# An antibody Fv against YoeB

A phenylalanine on a helix of the bacterial putative mRNA interferase YoeB is the landmark of this site, with side chains from all three heavy-chain CDRs gathered around it. The structures and binding outcomes that follow all come from computation, and none has been measured.

Target: MEEKQPTFEIIYSKEFFSDLKIHKQSGNKQILKKIDTFLDELEETPTKGTGQTEPLKGYGERNVYSKRINGKHRFIYEVFEEEKKVEVLSAFGHYNDK

Starting Fv: VH: QVQLQESGPGLVKPSETLSLTCTVSGGSLSEDNLLVGWIRQPPGKGLEWIGSILVYGLSSYNPSLKSRVTISVDTSKNQFSLKMNSMTAADTAVYYCARGYWKISDRINSSGDPSFEYWGQGTLVTVSS VL: QSALTQPPSVSGAPGQRVAISCTGSSANVRAGFSVHWYQQLPRTAPKLLIYGNNKRPSGVPDRFSGSQSGTSASLVITGLQPEDEADYFCQSLEGSRSPGVFGTGTKVTVL

The two are predicted to dock like this:
């Protein structure tokens, strides 16, 4: 049958669902649309794509990446290459905005 | 017990827009990982998924219908809805609303492709002039 | 839509075993995505029968079982009963975000 490149399964953290709720309630539809675009990219090529995709340091052995939603918010996720999974960790704030 | 009930017109003229509402009772639409959606079944035929939405914003739609379908949620009314433009006779079907959940991640051991656990009774929509 | 393929009908006498196949593509059934099964009695809404390939919701008899291997899944009914005469649909994700790929449906007839 037809064969596609292995598709990554996307799994969602509790924090990500909470972040979606915040963005929905703020009424910013462009943020939600950008997140939707990033999720499509993760399914095929999690280490590439839009949003100035970059690996993050400071996570030790974890393969954590970010994509830029806008100036204020980042989309943070972890790639499990062997398992073909991506866990979305957060979509609110900037990881250096502590 | 969670119950879902479809409401809306049973007859729609060709080229017009269908609007259906699903009212949820015995449960709420405020859970972060809740998935709701619409499935239809033409008389004597199989099930066709129309689309689904996470209550707080992420939606997906059947590619063959995507250009004319919108699903929305009103958590304050415990309702979600289907809007489908440009109806034709081929759209005559029983329309069901349904709900399920995305499982919350437990890191790499997460699984839980959503299933539709709760269904409305269905409402027949006929497209006729 | 990339429907999951099922035989249009199967039949069996009361007490017998029937099996319903559900065949997908590498984008849905193969990728570790679960297959769910629904029973639809005449003029009723579908009801979740099997989820996660092989798990039964409360109230579903253990004569219903499911399995998945490769791009194919199977629903097995043992000890076939007259009330099992219904349409059966499989369902899976397509890709990682589309929960709504349904099978073409199988009518089970009890002879």
């Amino acid at each position: 049958m037809e064969e596609k490149q292995p598709t990554f399964e996307i799994i969602y953290s509790k924090e990500f669902f909470s972040d979606l709720k915040i963005h929905k309630q703020s009424g910013n539809k462009q943020i939600l649309k950008k997140i939707d675009t990033f999720l499509d990219e993760l399914e095929e090529t999690p280490t590439k794509g839009t949003g100035q995709t970059e690996p993050l340091k400071g996570y030790g052995e974890r393969n954590v990446y970010s994509k830029r939603i806008n100036g204020k918010h980042r989309f943070i996720y972890e790639v499990f290459e062997e398992e073909k999974k991506v866990e979305v960790l957060s979509a609110f704030g900037h990881y250096n905005d502590k | 017990q969670v119950q879902l009930q479809e409401s809306g017109p049973g007859l729609v003229k060709p080229s017009e827009t269908l609007s259906l509402t699903c009212t949820v009772s015995g449960g709420s639409l405020s859970e972060d990982n809740l998935l709701v959606g619409w499935i239809r079944q033409p008389p004597g035929k199989g099930l066709e998924w129309i689309g689904s939405i996470l209550v707080y914003g992420l939606s997906s739609y059947n590619p063959s219908l995507k250009s004319r379908v919108t699903i929305s949620v009103d958590t304050s009314k415990n309702q979600f809805s289907l809007k489908m433009n440009s109806m034709t006779a081929a759209d005559t079907a029983v329309y069901y609303c349904a709900r399920g959940y995305w499982k919350i991640s437990d890191r790499i051991n997460s699984s839980g492709d959503p299933s539709f656990e709760y269904w409305g009774q269905g409402t027949l929509v006929t497209v006729s002039s | 839509q990339s429907a999951l393929t099922q035989p249009p009908s199967v039949s069996g006498a009361p007490g017998q075993r029937v099996a319903i196949s559900c065949t997908g593509s590498s984008a849905n059934v193969r990728a570790g995505f679960s297959v769910h099964w629904y029973q639809q009695l005449p003029r009723t809404a579908p009801k979740l029968l099997i989820y996660g390939n092989n798990k039964r919701p409360s109230g579903v008899p253990d004569r219903f079982s499911g399995s998945q291997s490769g791009t194919s899944a199977s629903l097995v009914i043992t000890g076939l009963q007259p009330e099992d005469e219904a349409d059966y649909f499989c369902q899976s994700l397509e890709g990682s975000r589309s929960p709504g790929v349904f099978g073409t449906g199988t009518k089970v007839t009890v002879l």

Numbering runs sequentially along each chain. Antibody residues are labelled heavy or light, and all others belong to YoeB.

That phenylalanine is Phe17, met by heavy Asp32, Asn33, Leu54, Trp102 and Ile104. Nearby, CDR-H2 covers Leu20, Lys21 and Lys24. CDR-H3 runs along the strand carrying Tyr12, and CDR-L3 faces the acidic Asp36, Asp40 and Glu43.

## Heavy Ile108 to Tyr

With heavy Ile108 changed to Tyr, the design ranks about level with the start. The isoleucine, in CDR-H3, rests against Phe80 and Glu83 and hydrogen-bonds to Lys85 through its backbone. Tyrosine only grazes Lys85, so those contacts appear dispensable here. The start remains the running best.

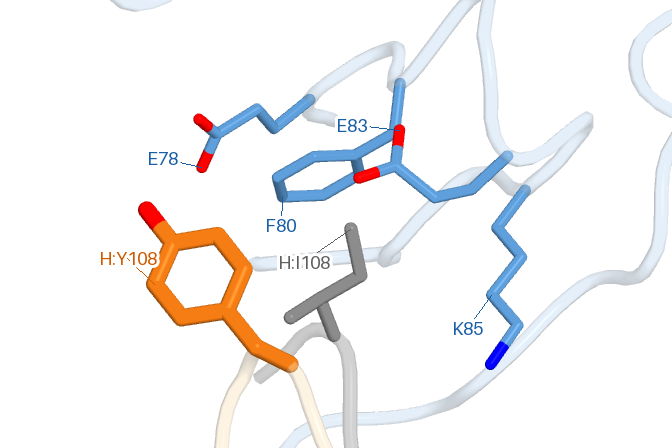
Heavy Ile108 to Tyr near target Phe80, Glu83 and Lys85, with the old side chain gray, the new one orange and target residues blue. Here and below, any dashes link polar atoms that lie close in one sampled model; the text counts only contacts that most of the models share.

## Heavy Ser59 to Ala

Heavy Ser59 to Ala leaves the ranking essentially unchanged and is not kept. This CDR-H2 serine just brushes Asp36 and alanine makes no lasting contact, suggesting the hydroxyl contributes little.

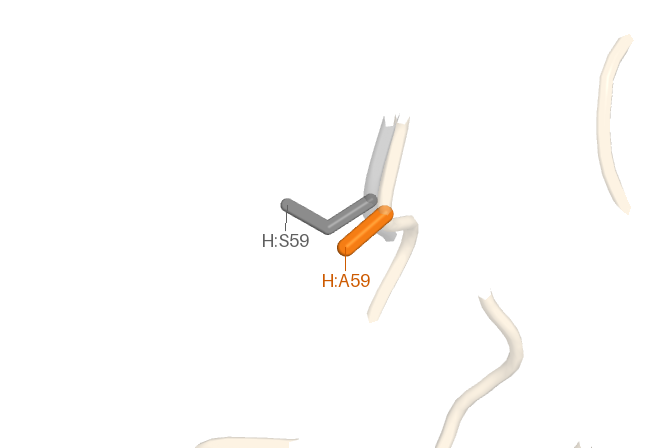
Heavy Ser59 to Ala, with no target residue close enough to draw.

## Heavy Asp32 to Arg

Mutating heavy Asp32 to Arg ranks the design far lower. The aspartate, in CDR-H1, touches Phe17 and forms a salt bridge with Lys21. The variant cannot be placed reliably on the target, but a long cation beside that lysine is a plausible cause.

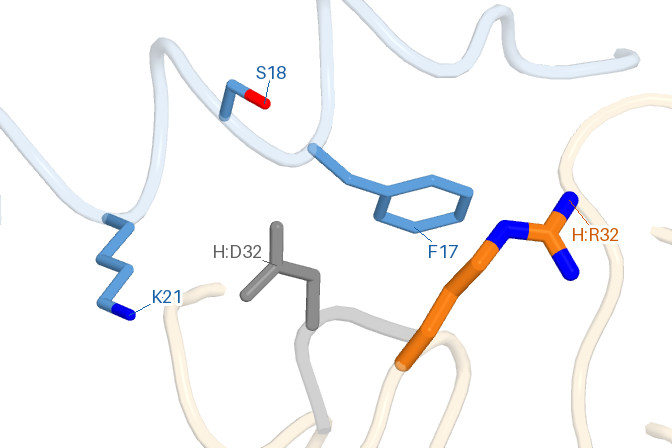
Heavy Asp32 to Arg, laid onto the earlier pose beside target Phe17, Ser18 and Lys21.

## Heavy Leu54 to Ile

Heavy Leu54 to Ile ranks much the same and is set aside. Both isomers lie against Phe17 from CDR-H2, so the ring seems to accept either hydrophobic shape.

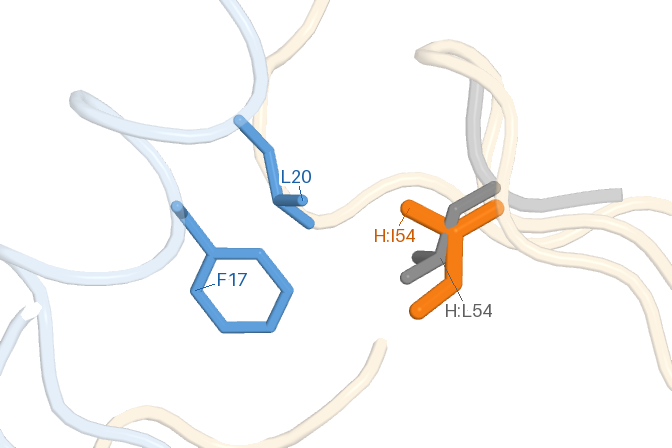
Heavy Leu54 to Ile beside target Phe17 and Leu20.

## Light Arg97 to Lys

The ranking also holds steady for light Arg97 to Lys. Lysine keeps this CDR-L3 residue's salt bridges to Asp36 and Asp40 and its contact with Leu39, though it no longer reaches Ile10. Positive charge on a long stem probably matters more than the particular head group. Arginine stays.

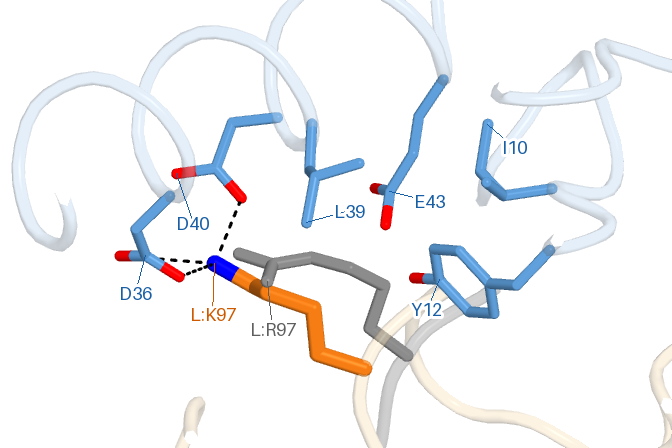
Light Arg97 to Lys among target Ile10, Asp36, Leu39 and Asp40.

## Heavy Tyr56 to Leu; light Arg30 to Tyr, Gly95 to Phe and Ser96 to Arg

Heavy Tyr56 to Leu, combined with light Arg30 to Tyr, Gly95 to Phe and Ser96 to Arg, ranks lower. In the running best, heavy Tyr56 lies across Lys21 and Lys24, and light Arg30 has no stable partner. Light Gly95 skims Glu43, while light Ser96 hydrogen-bonds to it and touches Glu9 and Ile10. The added bulk may crowd CDR-L3, but the variant's pose is uncertain and no mutation can be singled out.

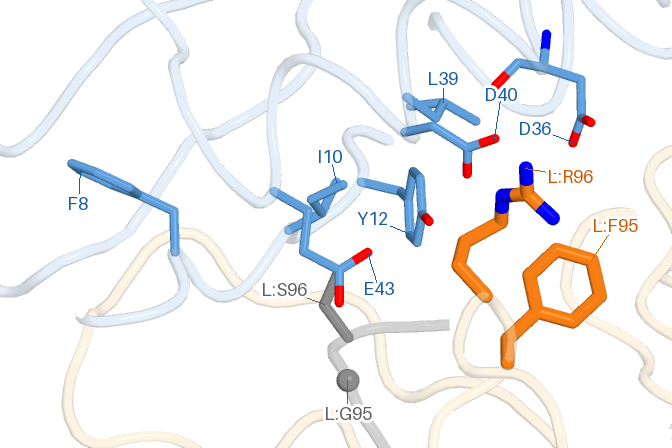
Light Ser96 to Arg and Gly95 to Phe, laid onto the earlier pose near target Ile10, Tyr12 and Glu43.

## Heavy Asp32 to Lys

Heavy Asp32 to Lys ranks far below the running best. As with arginine, the salt-bridge partner of Lys21 becomes a like charge, and no dependable pose emerges. Repulsion, extra length or both could be responsible.

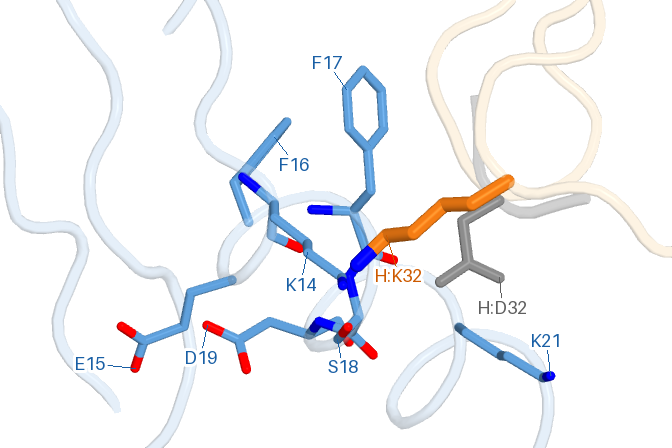
Heavy Asp32 to Lys, laid onto the earlier pose near target Lys14, Phe17 and Lys21.

## Light Phe33 to Tyr

Light Phe33 to Tyr ranks higher and becomes the running best. Either ring leans on Glu9 from CDR-L1. Elsewhere, heavy Tyr56 now reaches Leu20, and heavy Ile108 loses its backbone bond to Lys85. A hydroxyl may suit the polar surroundings of Glu9, but no new hydrogen bond appears, and the contacts do not clearly explain the gain.

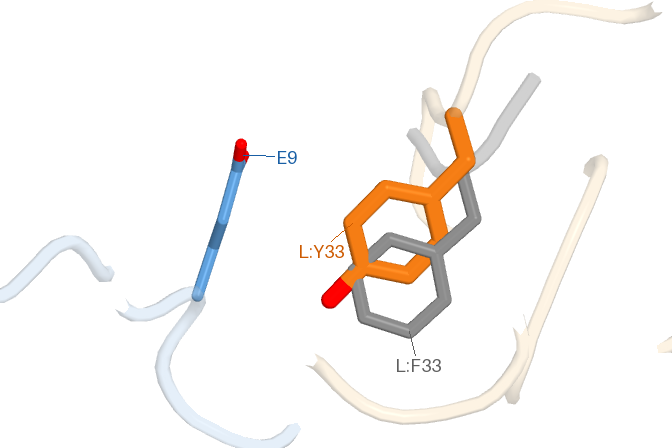
Light Phe33 to Tyr against target Glu9.

## Heavy Asp32 to Tyr and Ile108 to Met; light Ser96 to Tyr and Arg97 to Phe

Together, heavy Asp32 to Tyr and Ile108 to Met with light Ser96 to Tyr and Arg97 to Phe rank far lower. The mutations remove the charges that pair with Lys21, Asp36 and Asp40, and alter the side chains facing Phe80 and Glu43. Aromatics are probably poor substitutes beside so much charge, although without a trustworthy pose the cause stays open.

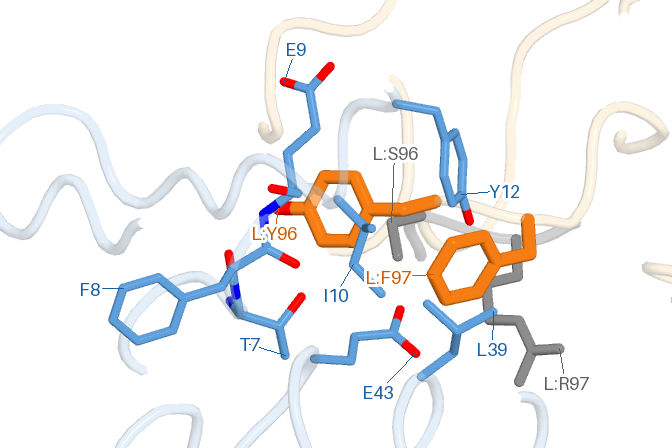
Light Ser96 to Tyr and Arg97 to Phe, laid onto the earlier pose near target Ile10, Leu39 and Glu43.

## Heavy Tyr56 to Glu

The design carrying heavy Tyr56 to Glu ranks far lower. The tyrosine covers Leu20, Lys21 and Lys24, whereas the variant finds no convincing placement. Glutamate might seem a natural partner for lysines, but their stems are hydrocarbon, and with Leu20 they likely form a surface better suited to a ring.

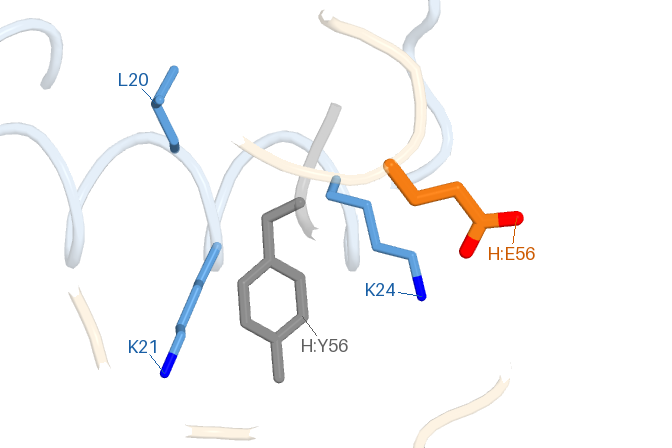
Heavy Tyr56 to Glu beside target Leu20, Lys21 and Lys24.

## Heavy Lys103 to Pro

With heavy Lys103 mutated to Pro, the design ranks far higher and takes over as the running best. The lysine's salt bridge to Glu9 is gone, and proline only lightly touches Tyr12 and Phe17. However, heavy Ser105 gains a hydrogen bond to the Ser13 backbone, and heavy Leu58 reaches Asp36. Proline restricts the backbone, so it may hold CDR-H3 in a shape that fits the target strand.

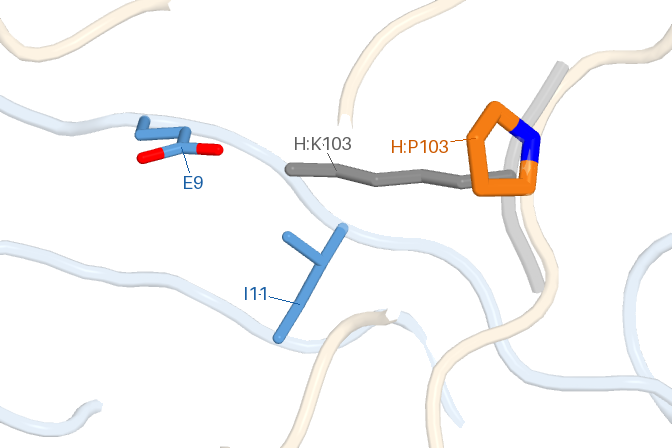
Heavy Lys103 to Pro near target Glu9 and Ile11.

## Heavy Ser105 to Ile, Arg107 to Met and Asp113 to Lys; light Gly95 to Met

Heavy Ser105 to Ile, Arg107 to Met and Asp113 to Lys, plus light Gly95 to Met, send the ranking far lower. Heavy Ile105 still touches Ile11 and Glu87 but lacks the serine's hydrogen bonds to Tyr12, Ser13 and Glu87. Heavy Met107 gives up the salt bridge to Glu78. Heavy Lys113 removes a like charge near Glu9 yet hardly contacts it, and light Met95 has no regular partner.

The pose shifts, and heavy Leu58 leaves Phe16, Leu20 and Leu39. Losing the strand's hydrogen bonds may contribute, but the mutations are not separated.

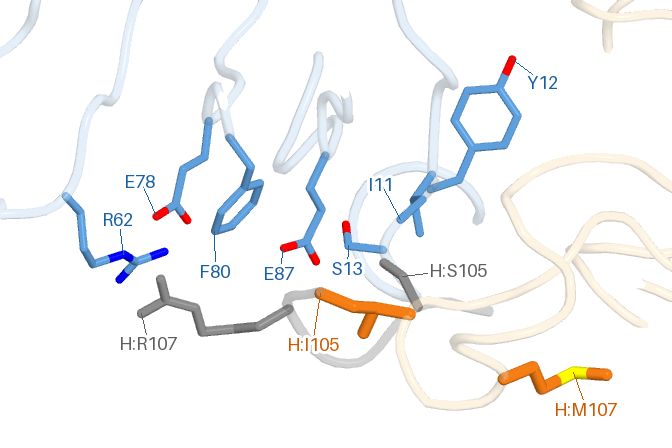
Heavy Ser105 to Ile and Arg107 to Met near target Tyr12, Ser13, Glu78 and Glu87.

## Heavy Asp32 to Gly, Tyr56 to Phe, Tyr101 to Arg and Ile108 to Arg

Heavy Asp32 to Gly, Tyr56 to Phe, Tyr101 to Arg and Ile108 to Arg jointly rank higher, and all are carried forward. Heavy Arg108 keeps the contact with Phe80, adds a salt bridge to Glu83 and bonds through its backbone to Lys85 and Glu87, while heavy Arg107 lets go of Glu78 and Phe80. Heavy Phe56 covers the same patch as tyrosine, and heavy 101 stays clear of the target before and after.

Heavy Gly32 surrenders the bonds to Ser18 and Lys21, so that salt bridge is not essential in this combination. The earlier losses there may owe more to what was added. Heavy Arg108 is a tempting explanation for the gain, but it is never tested alone.

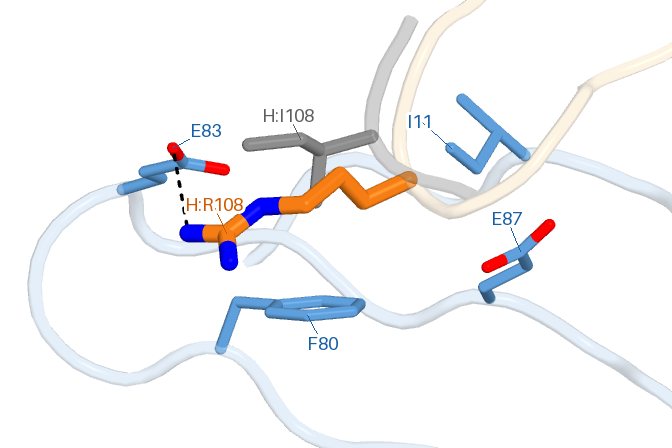
Heavy Ile108 to Arg beside target Phe80, Glu83 and Glu87.

## Light Ser96 to Met

Light Ser96 to Met ranks lower. Methionine retains the contacts with Ile10 and Glu43 and adds Glu9, but light Arg97 loses a hydrogen bond to the Asp36 backbone, and heavy Arg108 its bond to Lys85. The larger side chain may nudge the interface out of place.

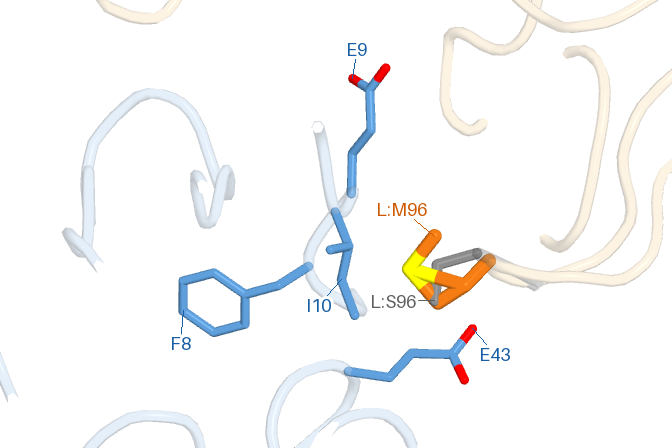
Light Ser96 to Met near target Glu9, Ile10 and Glu43.

## Heavy Asn33 to Asp, Phe56 to Gly, Ser105 to Gly and Asp113 to Ile

A far lower rank follows from heavy Asn33 to Asp, Phe56 to Gly, Ser105 to Gly and Asp113 to Ile. Heavy Asp33 still meets Phe17, and heavy Ile113 removes the like charge near Glu9 without finding a partner. Heavy Gly56 uncovers Leu20, Lys21 and Lys24, while heavy Gly105 keeps only the backbone pairing with Tyr12. These stripped side chains are likely contributors, though their shares are unknown.

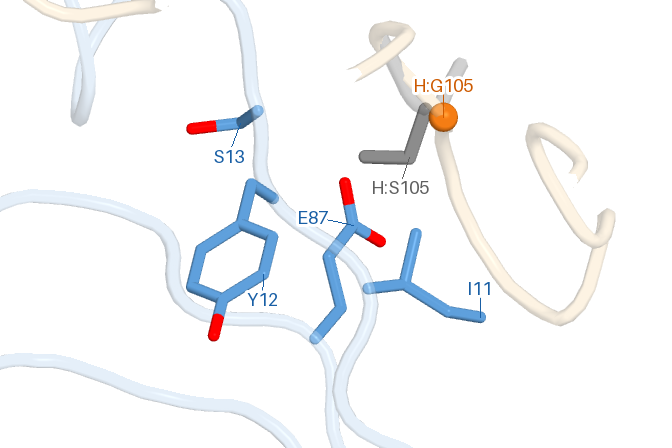
Heavy Ser105 to Gly beside target Ile11, Tyr12, Ser13 and Glu87.

## What YoeB wants from a binder

The best design overall carries heavy Gly32, Phe56, Arg101, Pro103 and Arg108 with light Tyr33. It ranks far higher than the start, and its interface is predicted with confidence.

Final Fv: VH: QVQLQESGPGLVKPSETLSLTCTVSGGSLSEGNLLVGWIRQPPGKGLEWIGSILVFGLSSYNPSLKSRVTISVDTSKNQFSLKMNSMTAADTAVYYCARGRWPISDRRNSSGDPSFEYWGQGTLVTVSS VL: QSALTQPPSVSGAPGQRVAISCTGSSANVRAGYSVHWYQQLPRTAPKLLIYGNNKRPSGVPDRFSGSQSGTSASLVITGLQPEDEADYFCQSLEGSRSPGVFGTGTKVTVL

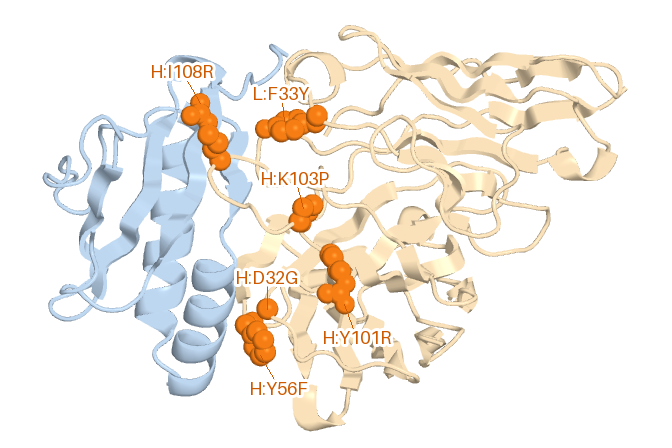
The final complex, with the target pale blue, the binder pale orange and side chains that differ from the start as orange spheres.

The predictions favor hydrophobic cover for the target's helices: heavy Leu54 (or Ile), Trp102 and Ile104 around Phe17, heavy Leu58 against Phe16, Leu20 and Leu39, and an aromatic at heavy 56 over the lysine stems. Along the strand they favor proline at heavy 103, tyrosine at light 33 and, on evidence from combined mutations, a hydrogen-bonding serine at heavy 105.

The acidic patches are modelled with cations: Arg or Lys at light 97 for Asp36 and Asp40 and, more tentatively, heavy Arg108 for Glu83. The predictions argue against long cations at heavy 32, glutamate at heavy 56 and bulk at light 96.